Side-chain swaps in a nanobody designed against an immunity protein 35 domain

The target was a bacterial immunity protein 35 domain-containing protein, possibly represented by just one domain. The site combined hydrophobic side chains from helices, strands and loops with neighbouring polar and charged residues.

Target sequence: MVTRNQARHLVRSQLKGCTAEIGCEVEIIDSATLERPLGWVFFYQSREFLLTGNSSSRLAGNAPLIVNRHSGRISVTGTAEPVEEYIARYEASLASGAD

Starting nanobody (VHH) sequence: QVQLVESGGALVQPGGSLRLSCAASGFTSKIDATRWYRQAPGKEREWVAAILAYNGITTYEDSVKGRFTISRDDARNTVYLQMNSLKPEDTAVYYCAALVVGASPGGGGYEVYEHWGQGTQVTVSS

Backbone model:
Amino acid sequence: MVTRNQARHLVRSQLKGCTAEIGCEVEIIDSATLERPLGWVFFYQSREFLLTGNSSSRLAGNAPLIVNRHSGRISVTGTAEPVEEYIARYEASLASGAD
Amino acid sequence: QVQLVESGGALVQPGGSLRLSCAASGFTSKIDATRWYRQAPGKEREWVAAILAYNGITTYEDSVKGRFTISRDDARNTVYLQMNSLKPEDTAVYYCAALVVGASPGGGGYEVYEHWGQGTQVTVSS
Repeated sequence: MVTRNQARHLVRSQLKGCTAEIGCEVEIIDSATLERPLGWVFFYQSREFLLTGNSSSRLAGNAPLIVNRHSGRISVTGTAEPVEEYIARYEASLASGAD
Repeated sequence: QVQLVESGGALVQPGGSLRLSCAASGFTSKIDATRWYRQAPGKEREWVAAILAYNGITTYEDSVKGRFTISRDDARNTVYLQMNSLKPEDTAVYYCAALVVGASPGGGGYEVYEHWGQGTQVTVSS
């Protein structure tokens, strides 16, 4: 099992690659983090948007990341539906034994 | 209920210093970032400086770098803007704004809420 702080660290490590792919620094939005029995859902946004409010810096495809508390595995959600729908599908996949 | 109150604005001579305060009250959610803006007469409001709650990272608009310093006091729920080496072109009403980010149950991940203070006047003249 992982702790919330360990899960956050795993997500931050994965998001470091966003600088290379998106060309900007990102921050985990701790105030928006959701805790569920399975683990946590982390949200992130560009550092520049958080600092300046410049709408051109606001990320639009920044899908939240689920961390399973037992495995530490990171799963990427989406931005097309409410985050609760992605969480529900993820939870259902675990119950059915699907990977 | 949610309130930001700026204070510390005054008339000062060029080269002088002021410290502005942005005191927050009534917030039930953590403030994720605090930003300072200013608006001179007849001009658009412009971003000046900001500080993130998560890690204390600060940034500044180029014309104030090295002269202005943003800091925070979590015990007082207050963010400060220390303004040194003031110039006539710094004359403006200064506003603070608080960014609060919350999870969105309806989709898209989260919602962004901005709260604004009333402003405090800074005048730099001989």

Residues were numbered sequentially along each chain, not by an antibody scheme. Binding was never measured; all structures and outcomes came from a predictive model.

At the start, target Leu50, Leu51 and Thr52 were covered by binder Arg35 in CDR1, framework Trp47, Ala50, Leu52 and Thr59 in CDR2, and Leu99 in CDR3. Target Ile29 met binder Tyr54, Val101 and Tyr110, while binder Asp32 and Asn55 hydrogen-bonded to target Ser31 and Glu27, respectively. Each design was made from, and compared with, the best so far, called the incumbent.

Design 1. Swapping Leu52 to Phe, Gly107 to Arg and Gly109 to Ala was predicted to impair binding severely. Binder Leu52 had rested against target Glu27, Leu50 and Leu51, whereas the two CDR3 glycines only grazed the target. The model could not place the variant reliably. Crowding was a plausible cause, since all three side chains grew, but no single swap could be blamed.

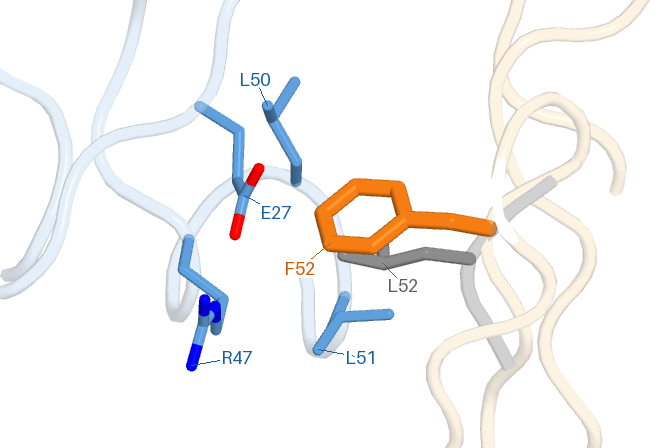
Binder Leu52 to Phe is shown with target Glu27, Leu50 and Leu51, the old side chain in gray, the new in orange and the target residues in blue. Here and below, any dashes link polar atoms that lie close in one sampled model; some don't hold up in repeat predictions, and the text doesn't count them.

Design 2. With Leu99 to Tyr and Gly109 to Asn, both in CDR3, the design ranked far lower. Binder Leu99 had made a hydrophobic contact with target Leu50, and binder Gly109 had brushed target Phe43. No dependable pose emerged. The tyrosine may have been too bulky, or the loop may have needed the backbone freedom of glycine.

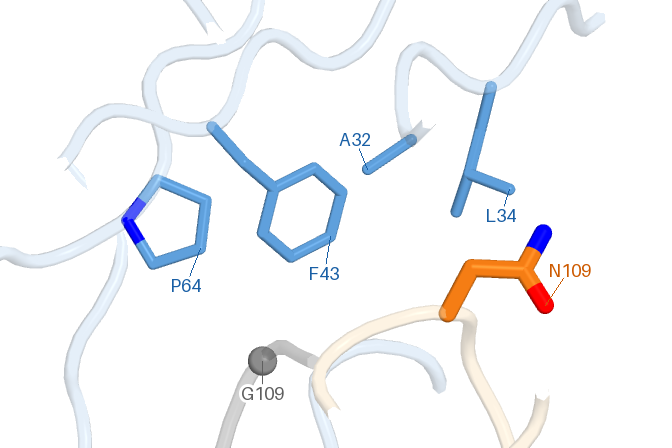
Binder Gly109 to Asn is overlaid on the earlier design's pose, near target Ala32, Leu34 and Phe43.

Design 3. Arg35 to His with Gly107 to Gln scored far below the incumbent. Binder Arg35 had hydrogen-bonded to the backbone of target Phe49, Leu50 and Leu51 and lain against target Leu51 and Thr52. Histidine is shorter and cannot reproduce arginine's spread of hydrogen-bond donors. This seemed the likelier loss, as binder Gly107 made little contact, although the variant's placement was uncertain.

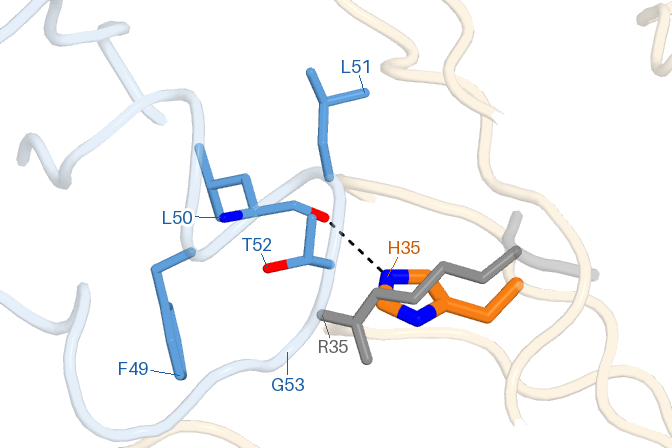
Binder Arg35 to His is shown beside target Phe49, Leu50, Leu51 and Thr52.

Design 4. The single swap Val101 to Ile left the ranking essentially unchanged. Like valine, isoleucine at this CDR3 position lay against target Ile29 and kept a backbone hydrogen bond to target Ser31. The extra carbon apparently fitted without adding anything, and the starting design remained the incumbent.

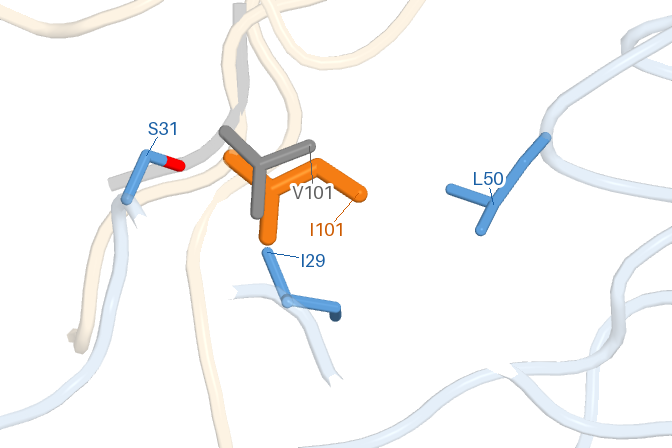
Binder Val101 to Ile appears with target Ile29, Ser31 and Leu50.

Design 5. Asp32 to Ile and Tyr110 to Ser made the nanobody less likely to bind, by the model. Binder Asp32 had hydrogen-bonded to target Ser31. Binder Tyr110 had covered target Ile29, Phe43 and Gln45 and hydrogen-bonded to target Gln45 and Asn62. The new pose was unresolved, and either swap could have contributed: isoleucine has no polar side-chain group, and serine offers little surface for packing.

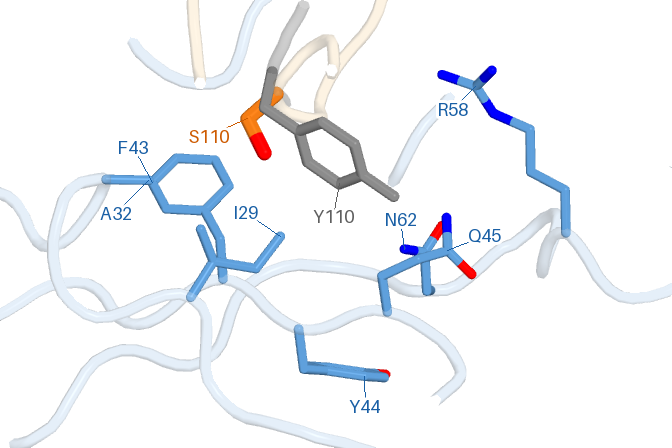
Binder Tyr110 to Ser is drawn among target Ile29, Phe43, Gln45 and Asn62.

Design 6. Combining Arg35 to Leu, Ser104 to Gln and Gly106 to His gave a design that ranked far lower. In CDR3, Ser104 had made no lasting contact and Gly106 had only skimmed target Pro82. The model found no convincing arrangement. A leucine side chain cannot donate hydrogen bonds to the target backbone, so suspicion again fell on losing the arginine.

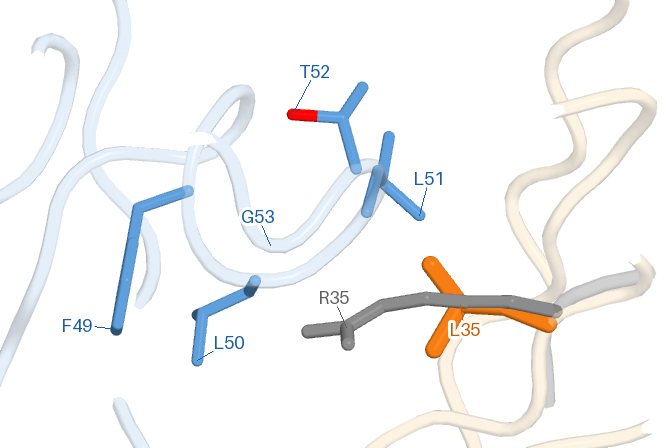
Binder Arg35 to Leu is shown with the target segment from Phe49 to Gly53.

Design 7. Gly107 to Ser, alone, was predicted to improve binding. The glycine had lightly touched target Glu81, Pro82 and Val83; the serine only grazed target Glu84. Elsewhere, binder Tyr54 gained contact with target Glu27. These small shifts did not clearly explain the gain, though serine may have altered the shape of CDR3. This design became the incumbent.

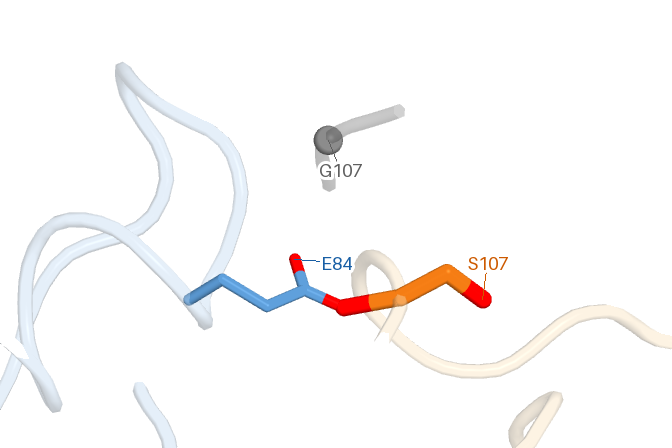
Binder Gly107 to Ser is shown near target Glu84, with the earlier binder laid onto the variant's pose.

Design 8. Three CDR2 swaps, Ile51 to Phe, Leu52 to Tyr and Tyr54 to Arg, together scored far below the incumbent. Binder Ile51 had scarcely reached the target, but binder Leu52 had contacted target Glu27, Leu50 and Leu51, and binder Tyr54 target Glu27, Ile29 and Asp30. No trustworthy pose remained. As in design 1, an aromatic ring may have fitted poorly in the leucine's place.

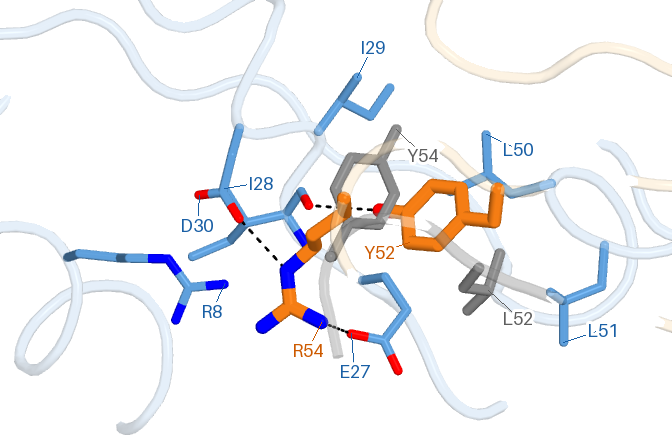
Binder Tyr54 to Arg and Leu52 to Tyr appear with target Glu27, Ile29, Asp30, Leu50 and Leu51.

Design 9. Asn55 to Phe made the nanobody much less likely to bind, by the model. This CDR2 asparagine had hydrogen-bonded to target Glu27, and without it the binder could not be positioned with confidence. The swap stood alone, so the loss belonged to it, probably because a large nonpolar ring is a poor partner for a carboxylate.

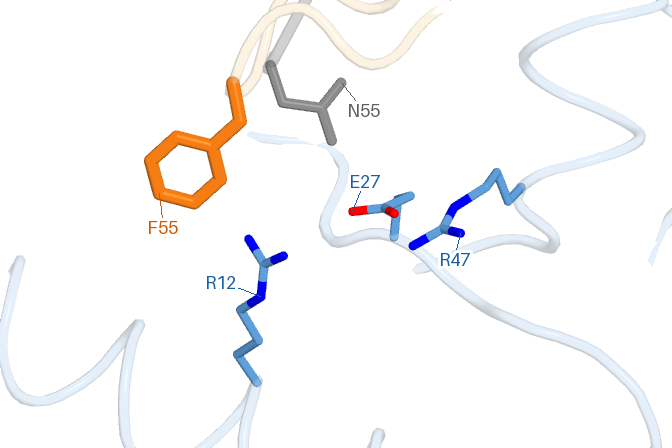
Binder Asn55 to Phe is drawn with target Arg12, Glu27 and Arg47.

Design 10. Ile51 to Phe, Tyr54 to Leu and Tyr110 to Val ranked about level with the incumbent and were not kept. Binder Phe51 made no stable contact, and Leu54 retained only target Ile29. Binder Val110 held target Phe43 but lacked the tyrosine's other contacts, and binder Val101 lost its bond to target Ser31. In possible compensation, binder Ile57 reached target Leu51, and binder Gly108 formed a hydrogen bond with target Glu81, backbone to backbone.

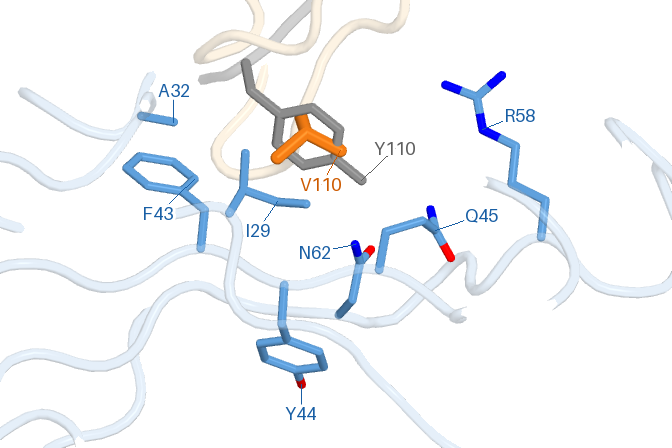
Binder Tyr110 to Val is shown among target Ile29, Phe43, Gln45 and Asn62.

Design 11. Predicted binding hardly moved with Tyr54 to Ser and Val101 to Ile, so the incumbent stayed. Binder Ser54 gave up the tyrosine's packing for glancing contacts with target Arg8, Glu27, Ile28 and Asp30, while binder Ile101 behaved as in design 4. The ring at position 54 therefore seemed dispensable despite its contacts.

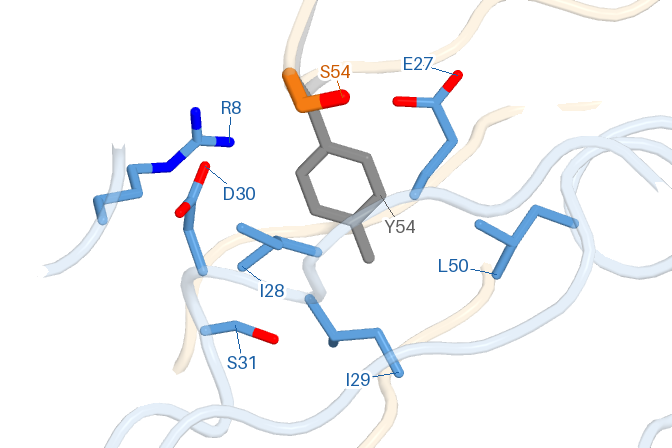
Binder Tyr54 to Ser appears beside target Arg8, Glu27, Ile29 and Asp30.

Design 12. Ala50 to Tyr, Leu99 to Ile and Tyr110 to Arg were predicted to impair binding greatly. Binder Ala50 had sat against target Leu51, binder Leu99 against target Leu50, and binder Tyr110 against target Ile29 and Phe43. The variant had no well-defined pose. A large ring in alanine's space or a charge on the hydrophobic patch could each have been responsible.

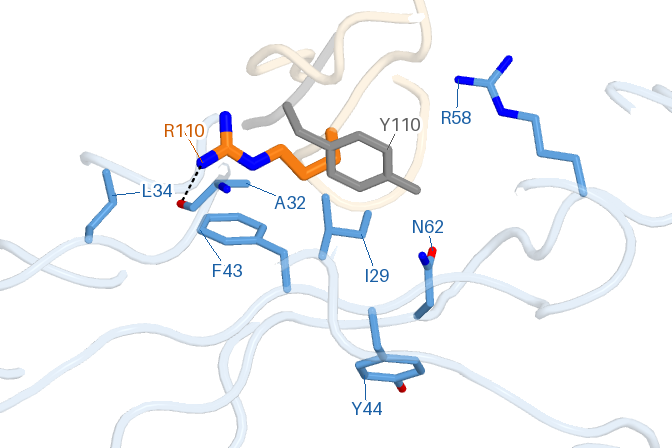
Binder Tyr110 to Arg is drawn with target Ile29, Phe43, Arg58 and Asn62.

Design 13. The design carrying Leu52 to Ile, Gly106 to Arg and Gly109 to Arg ranked far lower. Binder Ile52 still met target Leu50 and Leu51, but neither it nor binder Tyr54 now lay against target Glu27. Binder Arg106 and Arg109 merely brushed target Pro82 and Thr79, respectively. Looser packing around the glutamate or the loss of flexible glycines may have accounted for the drop.

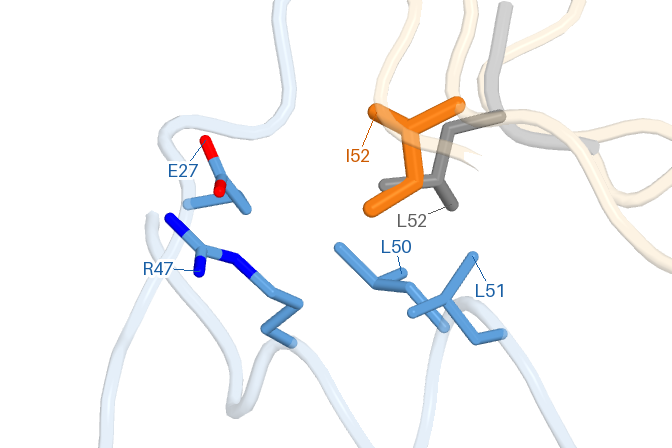
Binder Leu52 to Ile is shown with target Glu27, Arg47, Leu50 and Leu51.

Design 14. Val101 to Ile with Val112 to Glu scored above the incumbent. Binder Ile101 preserved the valine's contacts. Binder Glu112, also in CDR3, stayed against target Phe49 and added a salt bridge to target Arg58. Because the isoleucine had been neutral in design 4, the charge pair was the probable source of the gain. Both swaps were carried forward.

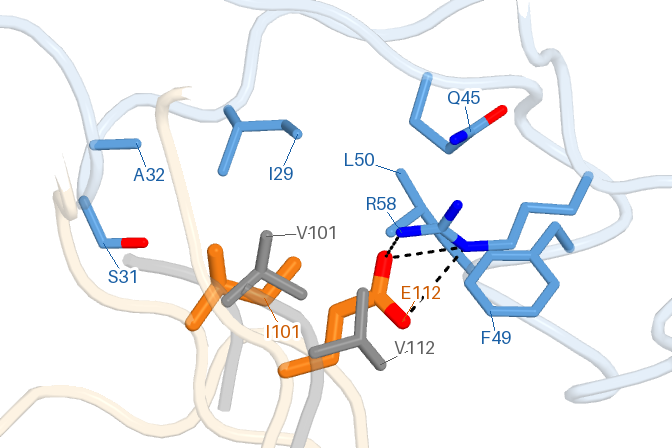
Binder Val101 to Ile and Val112 to Glu appear with target Ile29, Ser31, Phe49 and Arg58.

Design 15. Lys30 to Ala, Ala103 to Pro and Gly108 to Pro scored about the same as the incumbent, which was retained. Binder position 30, in CDR1, had no lasting contact either way. Binder Pro103 kept target Ala32 and added Leu34, and binder Pro108 settled against target Thr79 and Glu81. Perhaps offsetting this, binder Tyr54 left target Glu27 and binder Tyr110 lost its hydrogen bond to target Asn62.

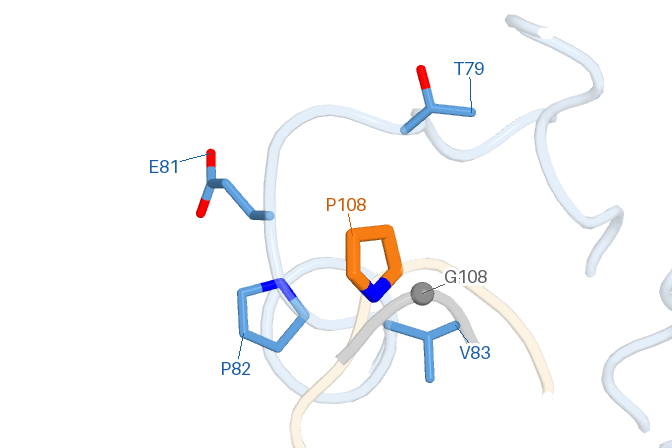
Binder Gly108 to Pro is drawn near target Thr79, Glu81, Pro82 and Val83.

Design 16. After Ala33 to Val, Gly106 to Arg and Gly108 to Pro, the nanobody was about as likely to bind, by the model. Binder Val33, in CDR1, turned a marginal touch on target Leu50 into packing, while binder Leu99 lost that same partner. The new arginine and proline made no steady contact, and binder Tyr54 left target Glu27. The incumbent was unchanged.

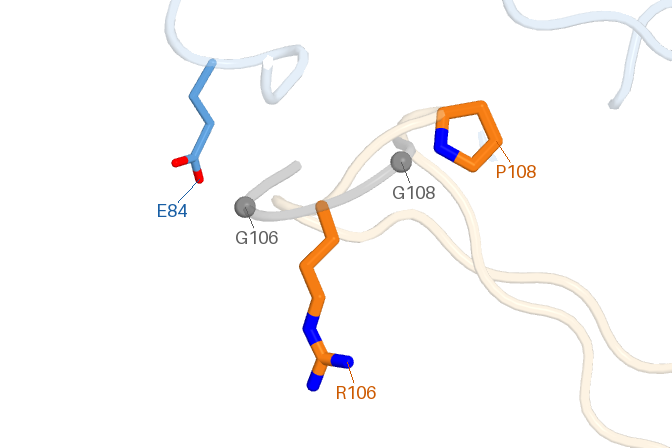
Binder Gly108 to Pro and Gly106 to Arg are shown with target Glu84.

Design 17. With Ala33 to Val, Gly102 to Val and Gly108 to Pro, the design ranked higher and became the incumbent. Binder Val33 again replaced Leu99 against target Leu50. Binder Val102 grazed target Ser31, and binder Pro108 grazed target Phe43 and Val83. Binder Tyr54 lost target Glu27, and binder Tyr110 its hydrogen bond to target Gln45. Comparison with design 16 pointed to gaining Val102 or keeping Gly106, perhaps through loop shape, but the contacts did not explain the gain.

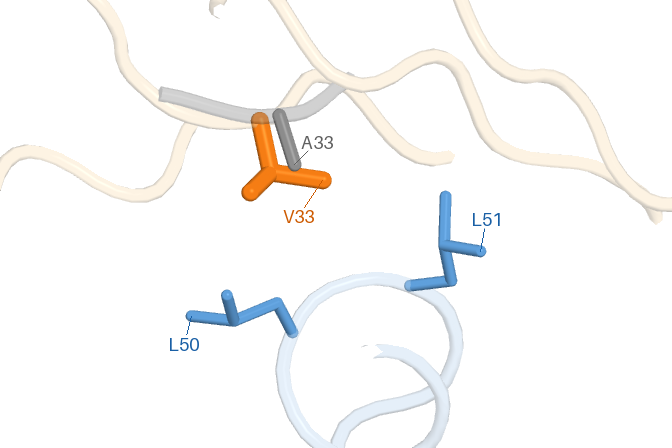
Binder Ala33 to Val appears beside target Leu50 and Leu51.

Design 18. Ile101 to Glu, Ser107 to Gly and Tyr110 to Leu scored far below the incumbent. Binder Glu101 still touched target Ile29 but lost the backbone bond to target Ser31, and binder Tyr54 and Ala103 came away from target Ile29 and Ala32, respectively. Binder Leu110 preserved the tyrosine's packing, binder Gly107 gained a backbone bond to target Val83, and binder Pro108 reached target Thr79. A carboxylate against hydrophobic target Ile29 was a plausible cause, as was reversing design 7.

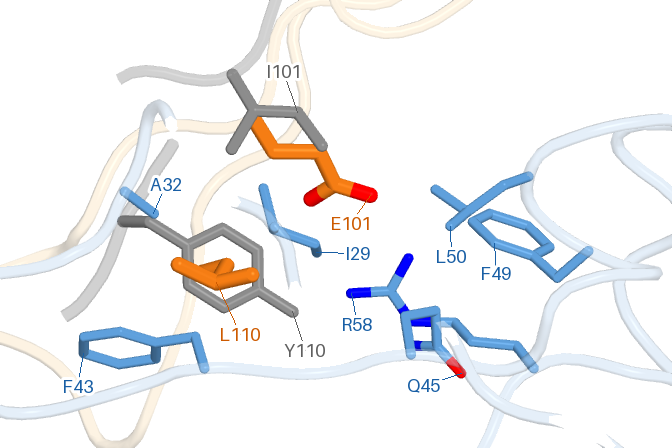
Binder Tyr110 to Leu and Ile101 to Glu are drawn with target Ile29, Ala32 and Phe43.

Design 19. Tyr54 to Val, Val102 to Ile and Ser107 to Thr made no clear difference to predicted binding and were not adopted. Binder Val54 lost the packing against target Ile29 and Asp30, and binder Ile102 had no persistent contact. Binder Thr107 met target Thr79 and hydrogen-bonded to the backbone of target Glu81. Binder Tyr110 regained its bond to target Gln45 but left target Ala32. Gains and losses may have cancelled.

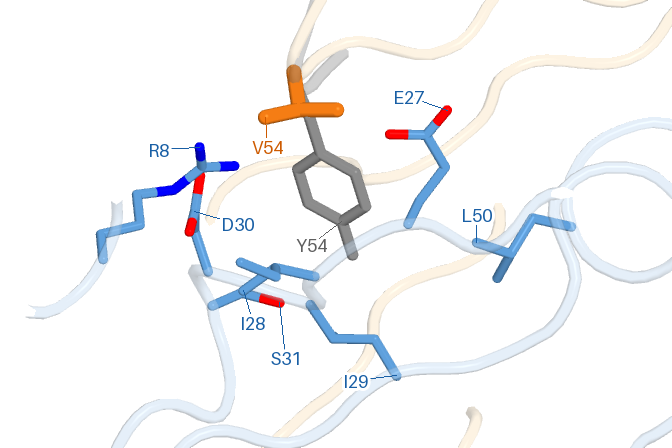
Binder Tyr54 to Val is shown with target Arg8, Glu27, Ile29 and Asp30.

Design 17 was the best overall, ranking far higher than the start, with a confidently predicted interface. It carried Ala33 to Val, Val101 to Ile, Gly102 to Val, Gly107 to Ser, Gly108 to Pro and Val112 to Glu.

Final sequence: QVQLVESGGALVQPGGSLRLSCAASGFTSKIDVTRWYRQAPGKEREWVAAILAYNGITTYEDSVKGRFTISRDDARNTVYLQMNSLKPEDTAVYYCAALVIVASPGSPGYEEYEHWGQGTQVTVSS

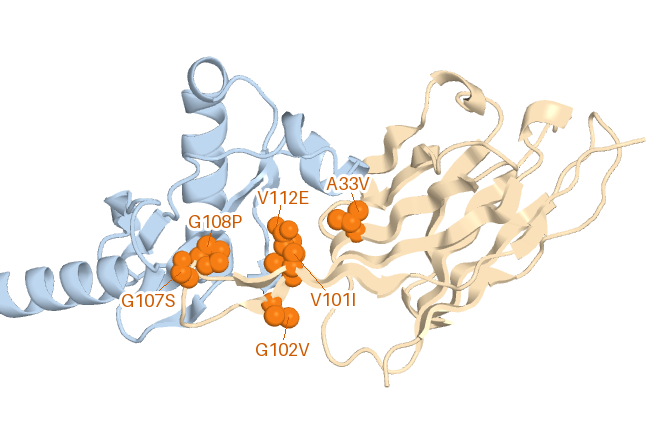
The final complex is shown with the target in pale blue, the binder in pale orange and the side chains that differ from the start as orange spheres.

The predictions favored a binder that covered two hydrophobic patches. Target Leu50 and Leu51 were met by compact side chains at binder Val33, Ala50, Leu52 and Thr59, with binder Arg35 and Trp47 donating hydrogen bonds to the target backbone. Target Ile29, Ala32, Leu34 and Phe43 were met by valine or isoleucine at binder position 101, a small nonpolar residue at 103 and tyrosine at 110, where valine was tolerated in one combination.

Around these patches, the predictions favored polar partners: binder Asn55 for target Glu27, binder Asp32 for target Ser31, and an acidic residue at binder position 112 for target Arg58. Serine was preferred to glycine at binder position 107, while position 54 accepted leucine, serine or valine.

The clearest swap to avoid was Asn55 to Phe. Designs also ranked lower whenever they replaced binder Asp32, Arg35, Ala50, Leu52, Leu99 or Gly109, or put a charge at 101 or 110. Those swaps always came with others, so their individual costs remained uncertain.